Fitting a helical minibinder to L-rhamnose mutarotase

How does a small protein hold on to a surface that is already comfortable in water? This site on bacterial L-rhamnose mutarotase is rich in aspartate and glutamate, with a few arginines and nonpolar side chains among them. Any charge a binder covers loses some of its water and needs a partner in return.

The target sequence was: MEIRNQESRISNSQEQSMFSRGLCMKLRPGCYAEYKRYHDELWPELAKSMSDNDVSMAIFRHGDRLFLHTAAPSEEHWARSRNVDVLDKWHEVMKALLETDENGEIIFDDLETAFEFGIFKD

The starting binder, 93 residues long, was: MTYEEMLRAMARELARFMERLGRSIGRIGRRFYREIERVLQSRNRRMSARDRRERLRRIVRKYRKLVSADRRIGGRSRKLILRLLRRLMRFLI

Here is the predicted structure of the unmutated complex.
Amino acid sequence: MEIRNQESRISNSQEQSMFSRGLCMKLRPGCYAEYKRYHDELWPELAKSMSDNDVSMAIFRHGDRLFLHTAAPSEEHWARSRNVDVLDKWHEVMKALLETDENGEIIFDDLETAFEFGIFKD
Amino acid sequence: MTYEEMLRAMARELARFMERLGRSIGRIGRRFYREIERVLQSRNRRMSARDRRERLRRIVRKYRKLVSADRRIGGRSRKLILRLLRRLMRFLI
């Protein structure tokens, strides 16, 4: 009987790394409680967009900074999850809670990746 | 569909809409598409993904200003073009 050695070649292709991104935002003074409430009660259409595209996300607070890590099977999965019209409405709400630039747009600092291991290592 | 294919499709959709608004406005849309395509092809320069996103974001900001200032574009059409550019910006965050 032929053993399953052929699956080792398939196993190598199946070890594709997860896409990940890091972003940083800044809270306006006094806005964390409302920010957290909106996320605790995340709009169903946003939640569905992320789950439909296998997006995972965690947001961490340190002082007035928020650090967002997101992961998905690929950058394409992430990109699709952001391509929904409700995100315009979401960002309008978030502009009241997060620091904006001179054009009134939320400042998302695109963080440099310092290290990746495990499922993120390519 | 790949990330680059998605970006091209969104930029093309915008350019095609702008073509329908007239020759002068269409020229702006074609220029936008070419600038986006040039960055996507610049992987020959070994640009990081983060650097590429920032260059693309800069192009989108440039055209938001150009479209906002162009008096030839009617109000409803301007709103749609700006909405499509905002969608592209969300894609690039």
């Amino acid at each position: 009987m032929e053993i399953r050695n052929q699956e080792s070649r398939i196993s190598n292709s199946q070890e594709q790394s997860m896409f990940s991104r890091g972003l940083c935002m800044k809270l306006r003074p006094g806005c964390y409680a409302e920010y957290k409430r909106y996320h605790d009660e995340l709009w169903p259409e946003l939640a569905k967009s992320m789950s439909d595209n296998d997006v995972s996300m965690a947001i961490f607070r340190h002082g007035d900074r928020l650090f967002l890590h997101t992961a998905a099977p690929s950058e394409e999965h992430w990109a699709r999850s952001r391509n929904v019209d409700v995100l315009d409405k979401w960002h309008e709400v978030m502009k009241a809670l997060l620091e904006t630039d001179e054009n009134g747009e939320i400042i998302f600092d695109d963080l440099e990746t310092a290290f990746e291991f495990g499922i993120f290592k390519d | 569909m790949t990330y680059e294919e998605m970006l091209r499709a969104m930029a093309r959709e915008l350019a095609r809409f702008m073509e329908r608004l007239g020759r002068s406005i269409g020229r702006i849309g074609r220029r936008f598409y070419r600038e986006i395509e040039r960055v996507l092809q610049s992987r020959n320069r070994r640009m990081s993904a983060r650097d590429r996103r920032e260059r693309l974001r800069r192009i989108v900001r440039k055209y938001r200003k150009l479209v906002s200032a162009d008096r030839r574009i009617g109000g409803r059409s301007r709103k749609l073009i700006l909405r499509l550019l905002r969608r592209l910006m969300r894609f690039l965050i």

All structures and outcomes here came from prediction, not from measurement. A script chose edits to the binder, and each variant was built on the running best and compared with it. Only edits that improved the prediction were carried forward.

We begin with R57E/F91L. R57, in the binder's third helix, formed a salt bridge with target D110 near target R21, while F91, in the fourth helix, rested on target A79. The prediction: probably a far worse binder. No reliable bound arrangement emerged. Turning a salt bridge into a pair of acids could explain that, though the smaller side chain at 91 may have contributed.

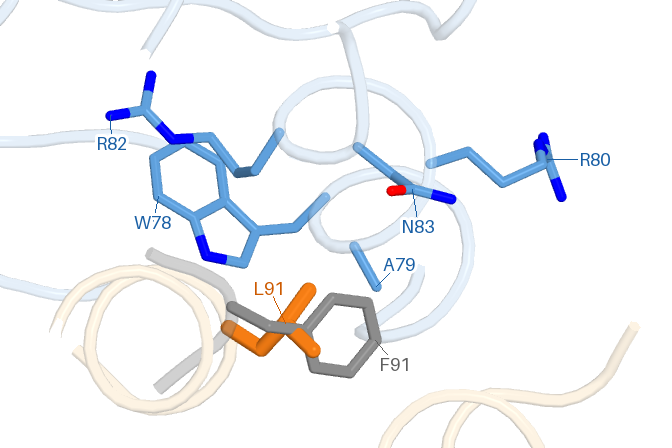
F91L beside target W78, A79, R82 and N83, with the old side chain gray, the new one orange and target residues blue. Here and below, any dashes link polar atoms that lie close in one sampled model; the text follows the consensus of the predictions, so the two can differ.

Next came Y3N/R86N. Y3, in the first helix, lay against target E75, E76 and A79, with a backbone hydrogen bond to E76, while R86 only grazed target D88. This variant's predicted affinity sank far below the running best. It could not be placed with confidence, perhaps because asparagine could not cover the surface that a ring had.

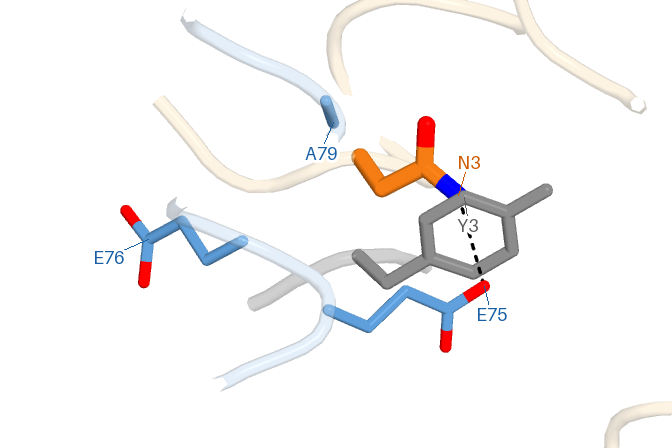
Y3N with target E75, E76 and A79.

In T2R/R87N, the threonine had brushed target E76, and the arginine had hydrogen-bonded to target N83. Given these edits, binding was expected to be greatly diminished. No dependable complex formed. Losing the arginine's reach was one possible cause, but the edits could not be separated.

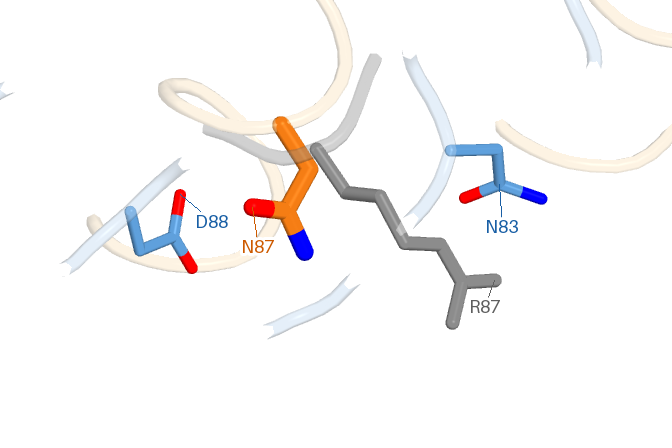
R87N with target N83 and D88.

R83Y/R86N replaced two fourth-helix arginines that skimmed target D88, with R83 also skimming target D85. The computed consequence was that binding held. Y83 hydrogen-bonded to target D85, N86 found no lasting partner, and binder R90 lost its bond to the backbone of target V84. That R86N was tolerated here cast suspicion on Y3N in the earlier pair.

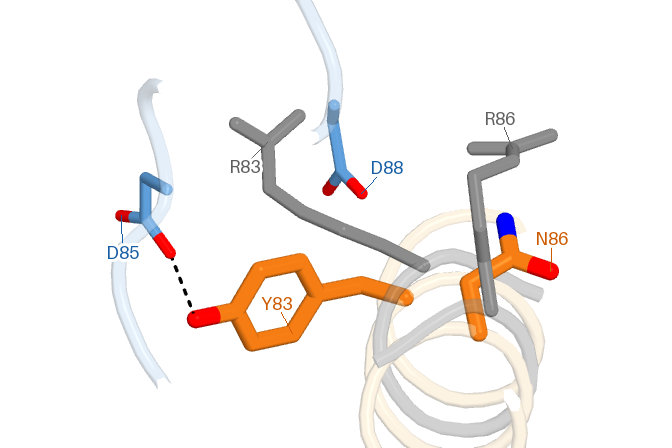
R83Y/R86N with target D85 and D88.

Then came R50N/I93S. R50 lay against target D110 and bonded to its backbone. I93, the binder's last residue, touched target L23 and F108 and made a backbone hydrogen bond to target R21. The modelled verdict: probably a much weaker binder. Its position became uncertain. Serine was presumably a poor match for nonpolar neighbours, although shortening residue 50 may also have mattered.

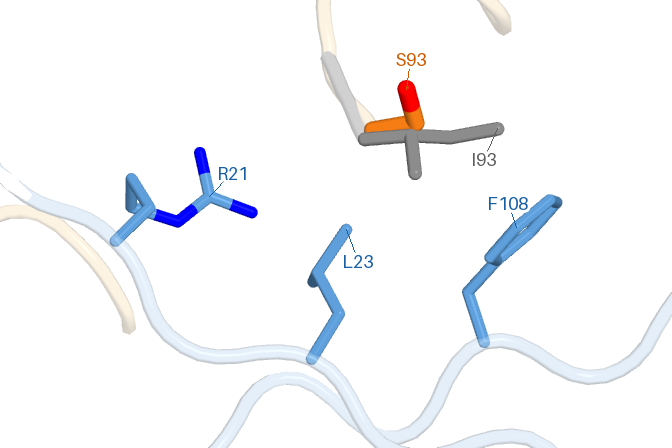
I93S, laid onto the earlier design's pose, with target R21, L23 and F108.

Y3F/F91M changed both rings that met target A79, the first of which also covered target E75 and E76. This variant's predicted affinity rose above the running best, and both edits were kept. F3 and M91 held the same partners as their predecessors, so the contacts did not explain the gain or say which edit supplied it.

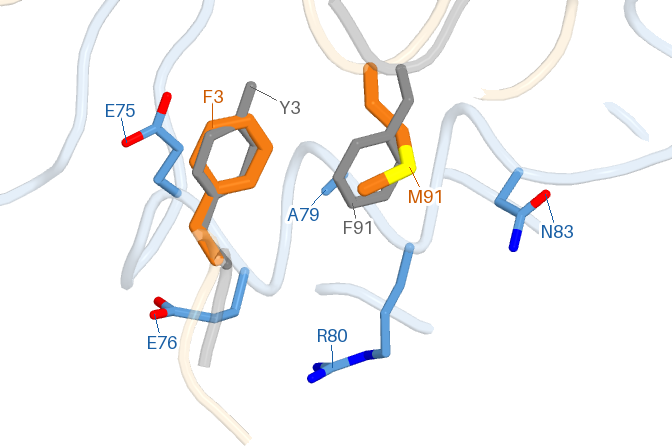
Y3F/F91M with target E75, E76, A79, R80 and N83.

A49K/S68H altered two third-helix residues with no regular target contact. Given this pair, binding was expected to be essentially unaltered, and it was set aside. K49 grazed target E75, while H68 settled against target N103 and E105, hydrogen-bonding to the latter. Binder R53 gained a salt bridge to target E75, and binder R50 left target D110 and E112 for E116, close to the like charge of target R21. Gains and losses may have cancelled.

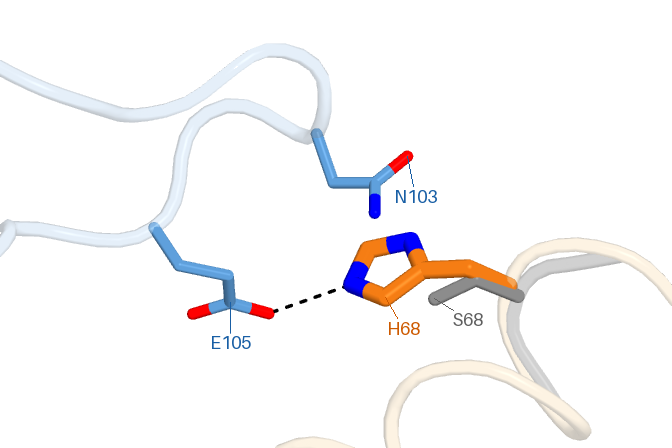
S68H with target N103 and E105, the old binder laid onto the new pose.

M10Q/E54R likewise changed residues that made no sustained contact with the target. The computed consequence was that binding worsened sharply. There was no trustworthy complex, and the old contacts offered no explanation. Conceivably, glutamine disturbed the binder's own packing.

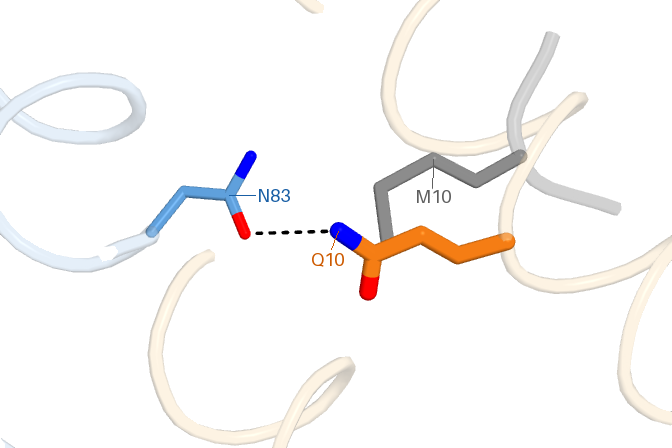
M10Q with target N83.

R50E/E54R reversed two charges. R50 lay along target D110, L111 and E112, bonded to the D110 backbone, while E54 had no steady partner. The prediction: probably a worse binder. E50 hydrogen-bonded to target T113, and R54 stayed unengaged. Binder R53 traded its salt bridge with target D110 for one with E75, and binder M6 slipped off target E76. The new bonds apparently did not repay the lost packing.

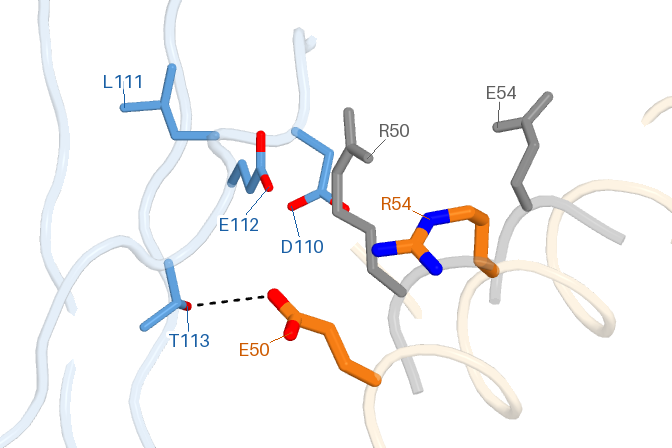
R50E/E54R with target D110, L111, E112 and T113.

In T2N/R53Q, T2 had only glanced off target E76, whereas R53 had bridged to target D110 while lying against target R21. This variant's predicted affinity fell far below the running best. No convincing arrangement remained, possibly because neutral glutamine could not replace the salt bridge, though the edit at position 2 was also a suspect.

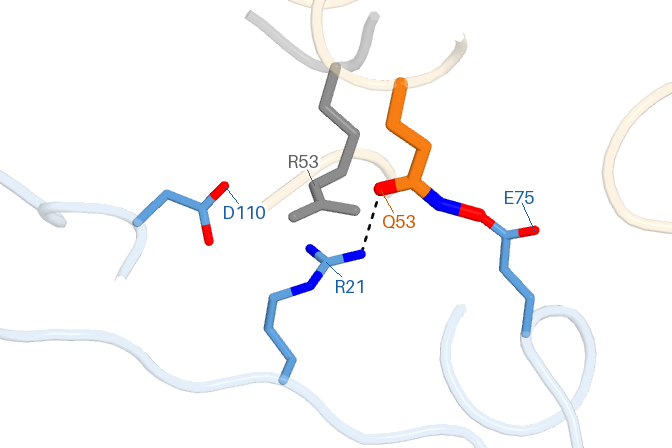
R53Q with target R21, E75 and D110.

M6R/R50M exchanged a methionine resting on target E76 and A79 and the arginine lying along target D110 to E112. Given these edits, binding was expected to be greatly reduced. R6 gained a salt bridge to target E76 but sat near the positive target R80, and binder F3 lost its hold on E76. M50 kept some packing without the backbone bond. A new salt bridge, it seemed, could cost more than it brought.

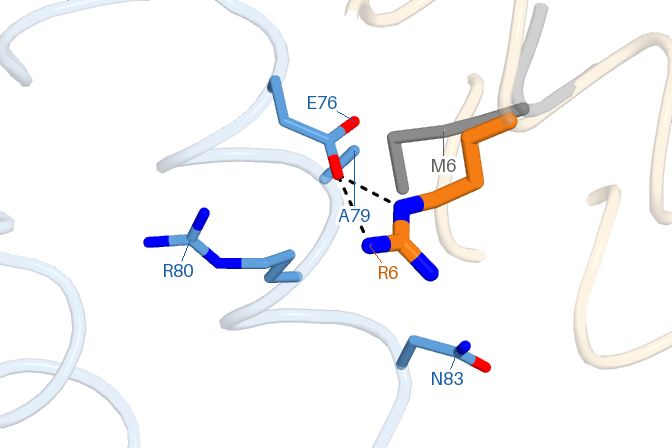
M6R with target E76, A79, R80 and N83.

Now consider S68H/R90S. S68 had no stable partner, but R90 bonded to the backbone of target R82 and V84, leaned on target L87 and H91, and paired with target D88. The computed consequence was that binding improved, making this the running best. H68 again engaged target N103 and E105, while S90 tucked against target R82 and made a backbone hydrogen bond to target W78. Binder R53 gained a bridge to target E75, and binder R50 left target D110. Since S68H had brought no gain alongside A49K, the small serine may have let the helix settle differently, alone or in concert with the histidine.

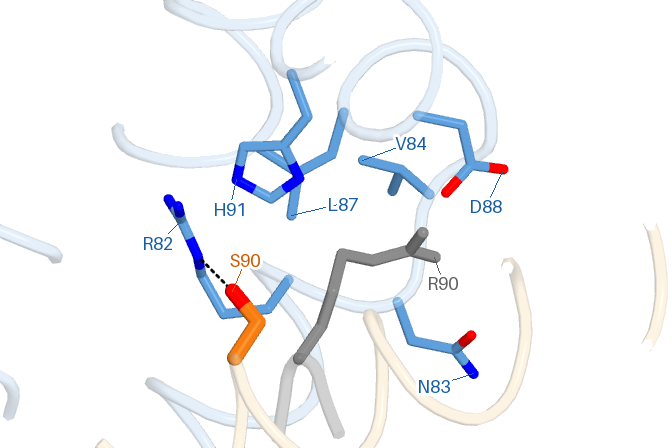
R90S with target R82, V84, L87, D88 and H91.

R86Y/S90D followed. By now R86 formed a salt bridge with target E105, near target K95, and S90 met target W78 and R82. The modelled verdict: probably a weaker binder. Y86 lay on target H91 and F108, and D90 added a salt bridge to target R82. However, the bridge from 86 was gone, and binder R64 and H68 both lost packing against target E105, suggesting that a looser grip there outweighed the additions.

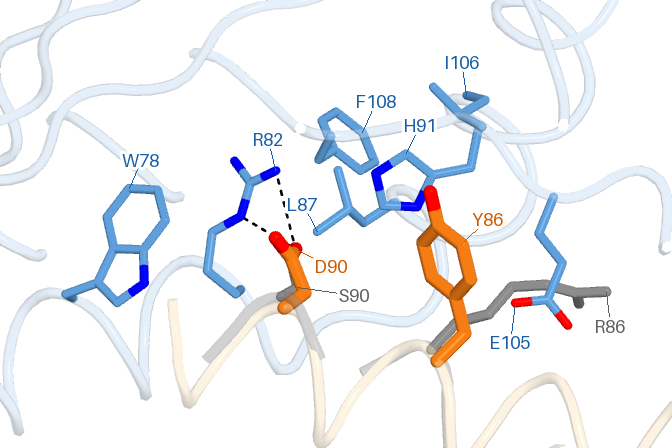
R86Y/S90D with target W78, R82, H91, E105 and F108.

In T2N/R87N, T2 still scarcely reached target E76, while R87 now touched target N83 and V84 and bridged to target D85 and D88. This variant's predicted affinity dropped far below the running best. It found no reliable seat. Removing a positive charge from between acids was a plausible cause, but both variants carrying R87N also changed T2.

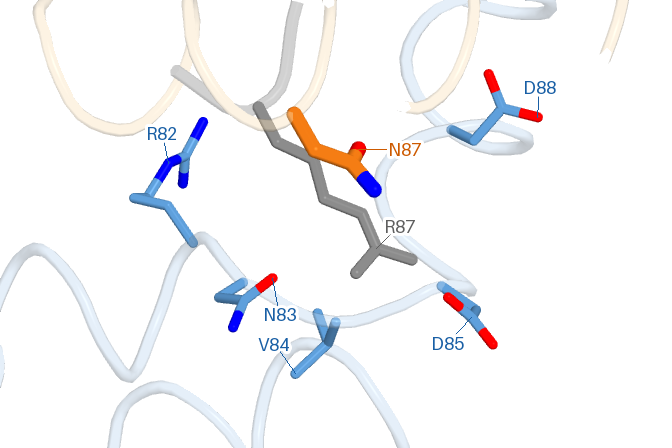
R87N with target N83, V84, D85 and D88.

R50E/M91L replaced an arginine now bonded to target T113 and E116 and a methionine lying on target A79 and N83. Given this pair, binding was expected to be much diminished. E50 sat near the like charge of target D110. L91 added contact with target R82, while binder S90 lost target W78 and R82, and binder H68 lost packing on target E105. Charge repulsion, crowding by branched leucine, or both could have been responsible.

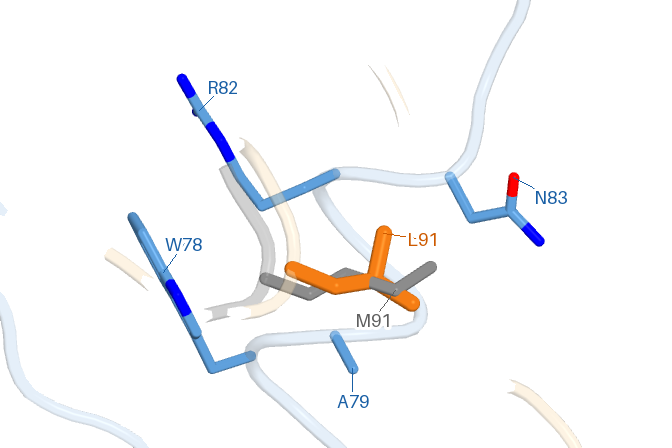
M91L with target W78, A79, R82 and N83.

F3N/K65T removed the ring covering target E75, E76 and A79, along with a lysine that had no fixed partner. The computed consequence was that binding worsened greatly. N3 hydrogen-bonded to target E75 but no longer covered A79, and T65 bonded to target N103. As with Y3N, the likely lesson was that a small polar side chain could not stand in for the ring.

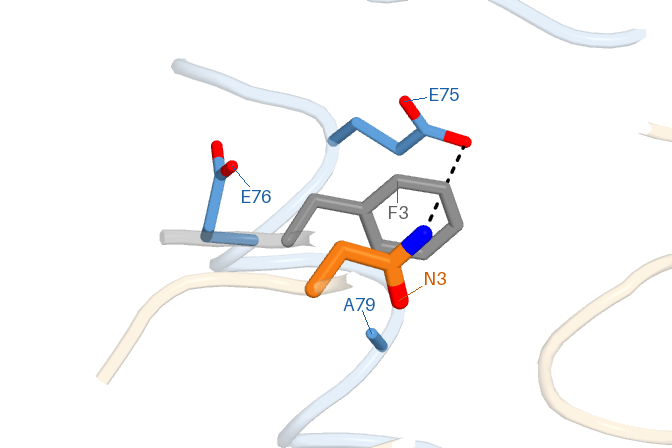
F3N with target E75, E76 and A79.

R50E/E54R was then tried on the current background, where R50 met target T113 and E116, and E54 sat near the like charge of target D110. The prediction: probably a better binder, so both edits were carried forward. E50 formed a salt bridge with target R21 and bonded to the backbone of target T113, R54 brushed target D110, and binder R64 gained a bridge to target E105. This same pair had hurt before S68H/R90S. The intervening edits had probably shifted the helix so that the reversed charges suited their surroundings.

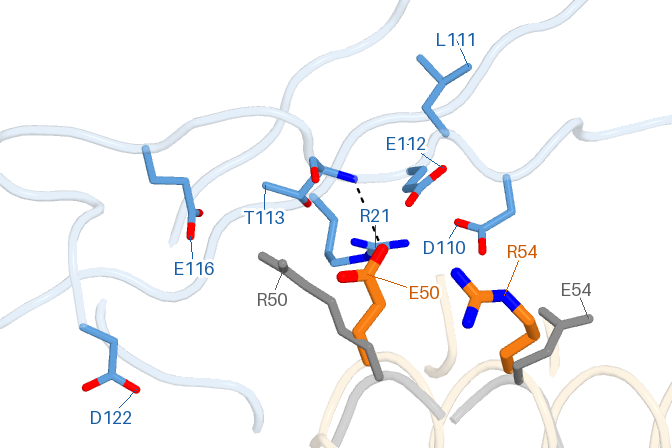
R50E/E54R with target R21, D110, T113 and E116.

K62E/R76A removed two positive side chains, neither in lasting contact with the target. This variant's predicted affinity stayed level with the running best. The replacements were equally unengaged, and the loss of hydrogen bonds from binder E50 to target T113 and binder S90 to target R82 appeared tolerable.

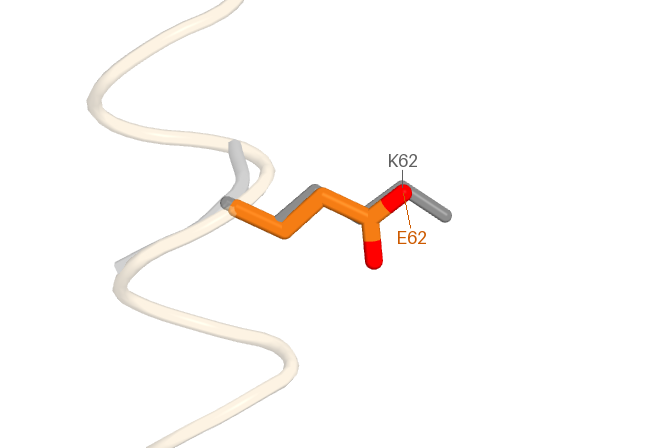
K62E, with no target residue near enough to draw.

L40I/A49K changed residues in the second and third helices that had no consistent target partner. Given these edits, binding was expected to be about the same. Neither new side chain took hold of the target, which probably explained the indifference.

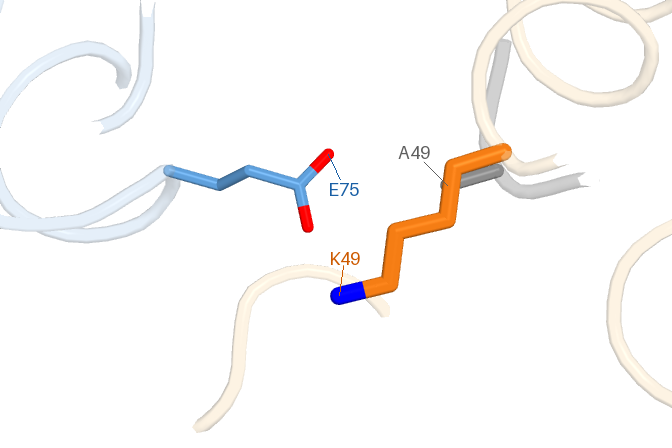
A49K with target E75.

The best design overall therefore carried Y3F/R50E/E54R/S68H/R90S/F91M. It had a confidently modelled interface and was predicted to bind far better than the start.

Its sequence was: MTFEEMLRAMARELARFMERLGRSIGRIGRRFYREIERVLQSRNRRMSAEDRRRRLRRIVRKYRKLVHADRRIGGRSRKLILRLLRRLMSMLI

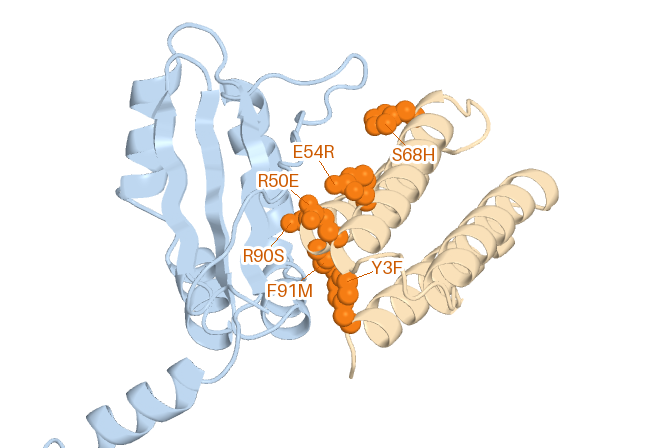
The whole final complex, with the target pale blue, the binder pale orange and side chains that differ from the start as orange spheres.

So what did this target want? The predictions favored nonpolar cover around target E76 and A79, with an aromatic ring at binder position 3 and methionines at 6 and 91. The favored design also kept a hydrophobic I93 against target L23 and W78. Around these, binder arginines met the target's acids: 53 with E75, 57 with D110, 64 and 86 with E105, 83 with D88, and 87 with D85 and D88. The predictions preferred histidine at 68 together with a small serine at 90 and, only once those were present, glutamate at 50 facing target R21 together with arginine at 54.

They disfavored variants with asparagine at binder position 3 or 87, leucine at 91, arginine at 6, serine at 93, a replaced T2, or no positive charge at 53 or 57, though each warning rested on paired edits. Above all, they gave little reason to add a hydrogen bond or salt bridge at the expense of the packing around it.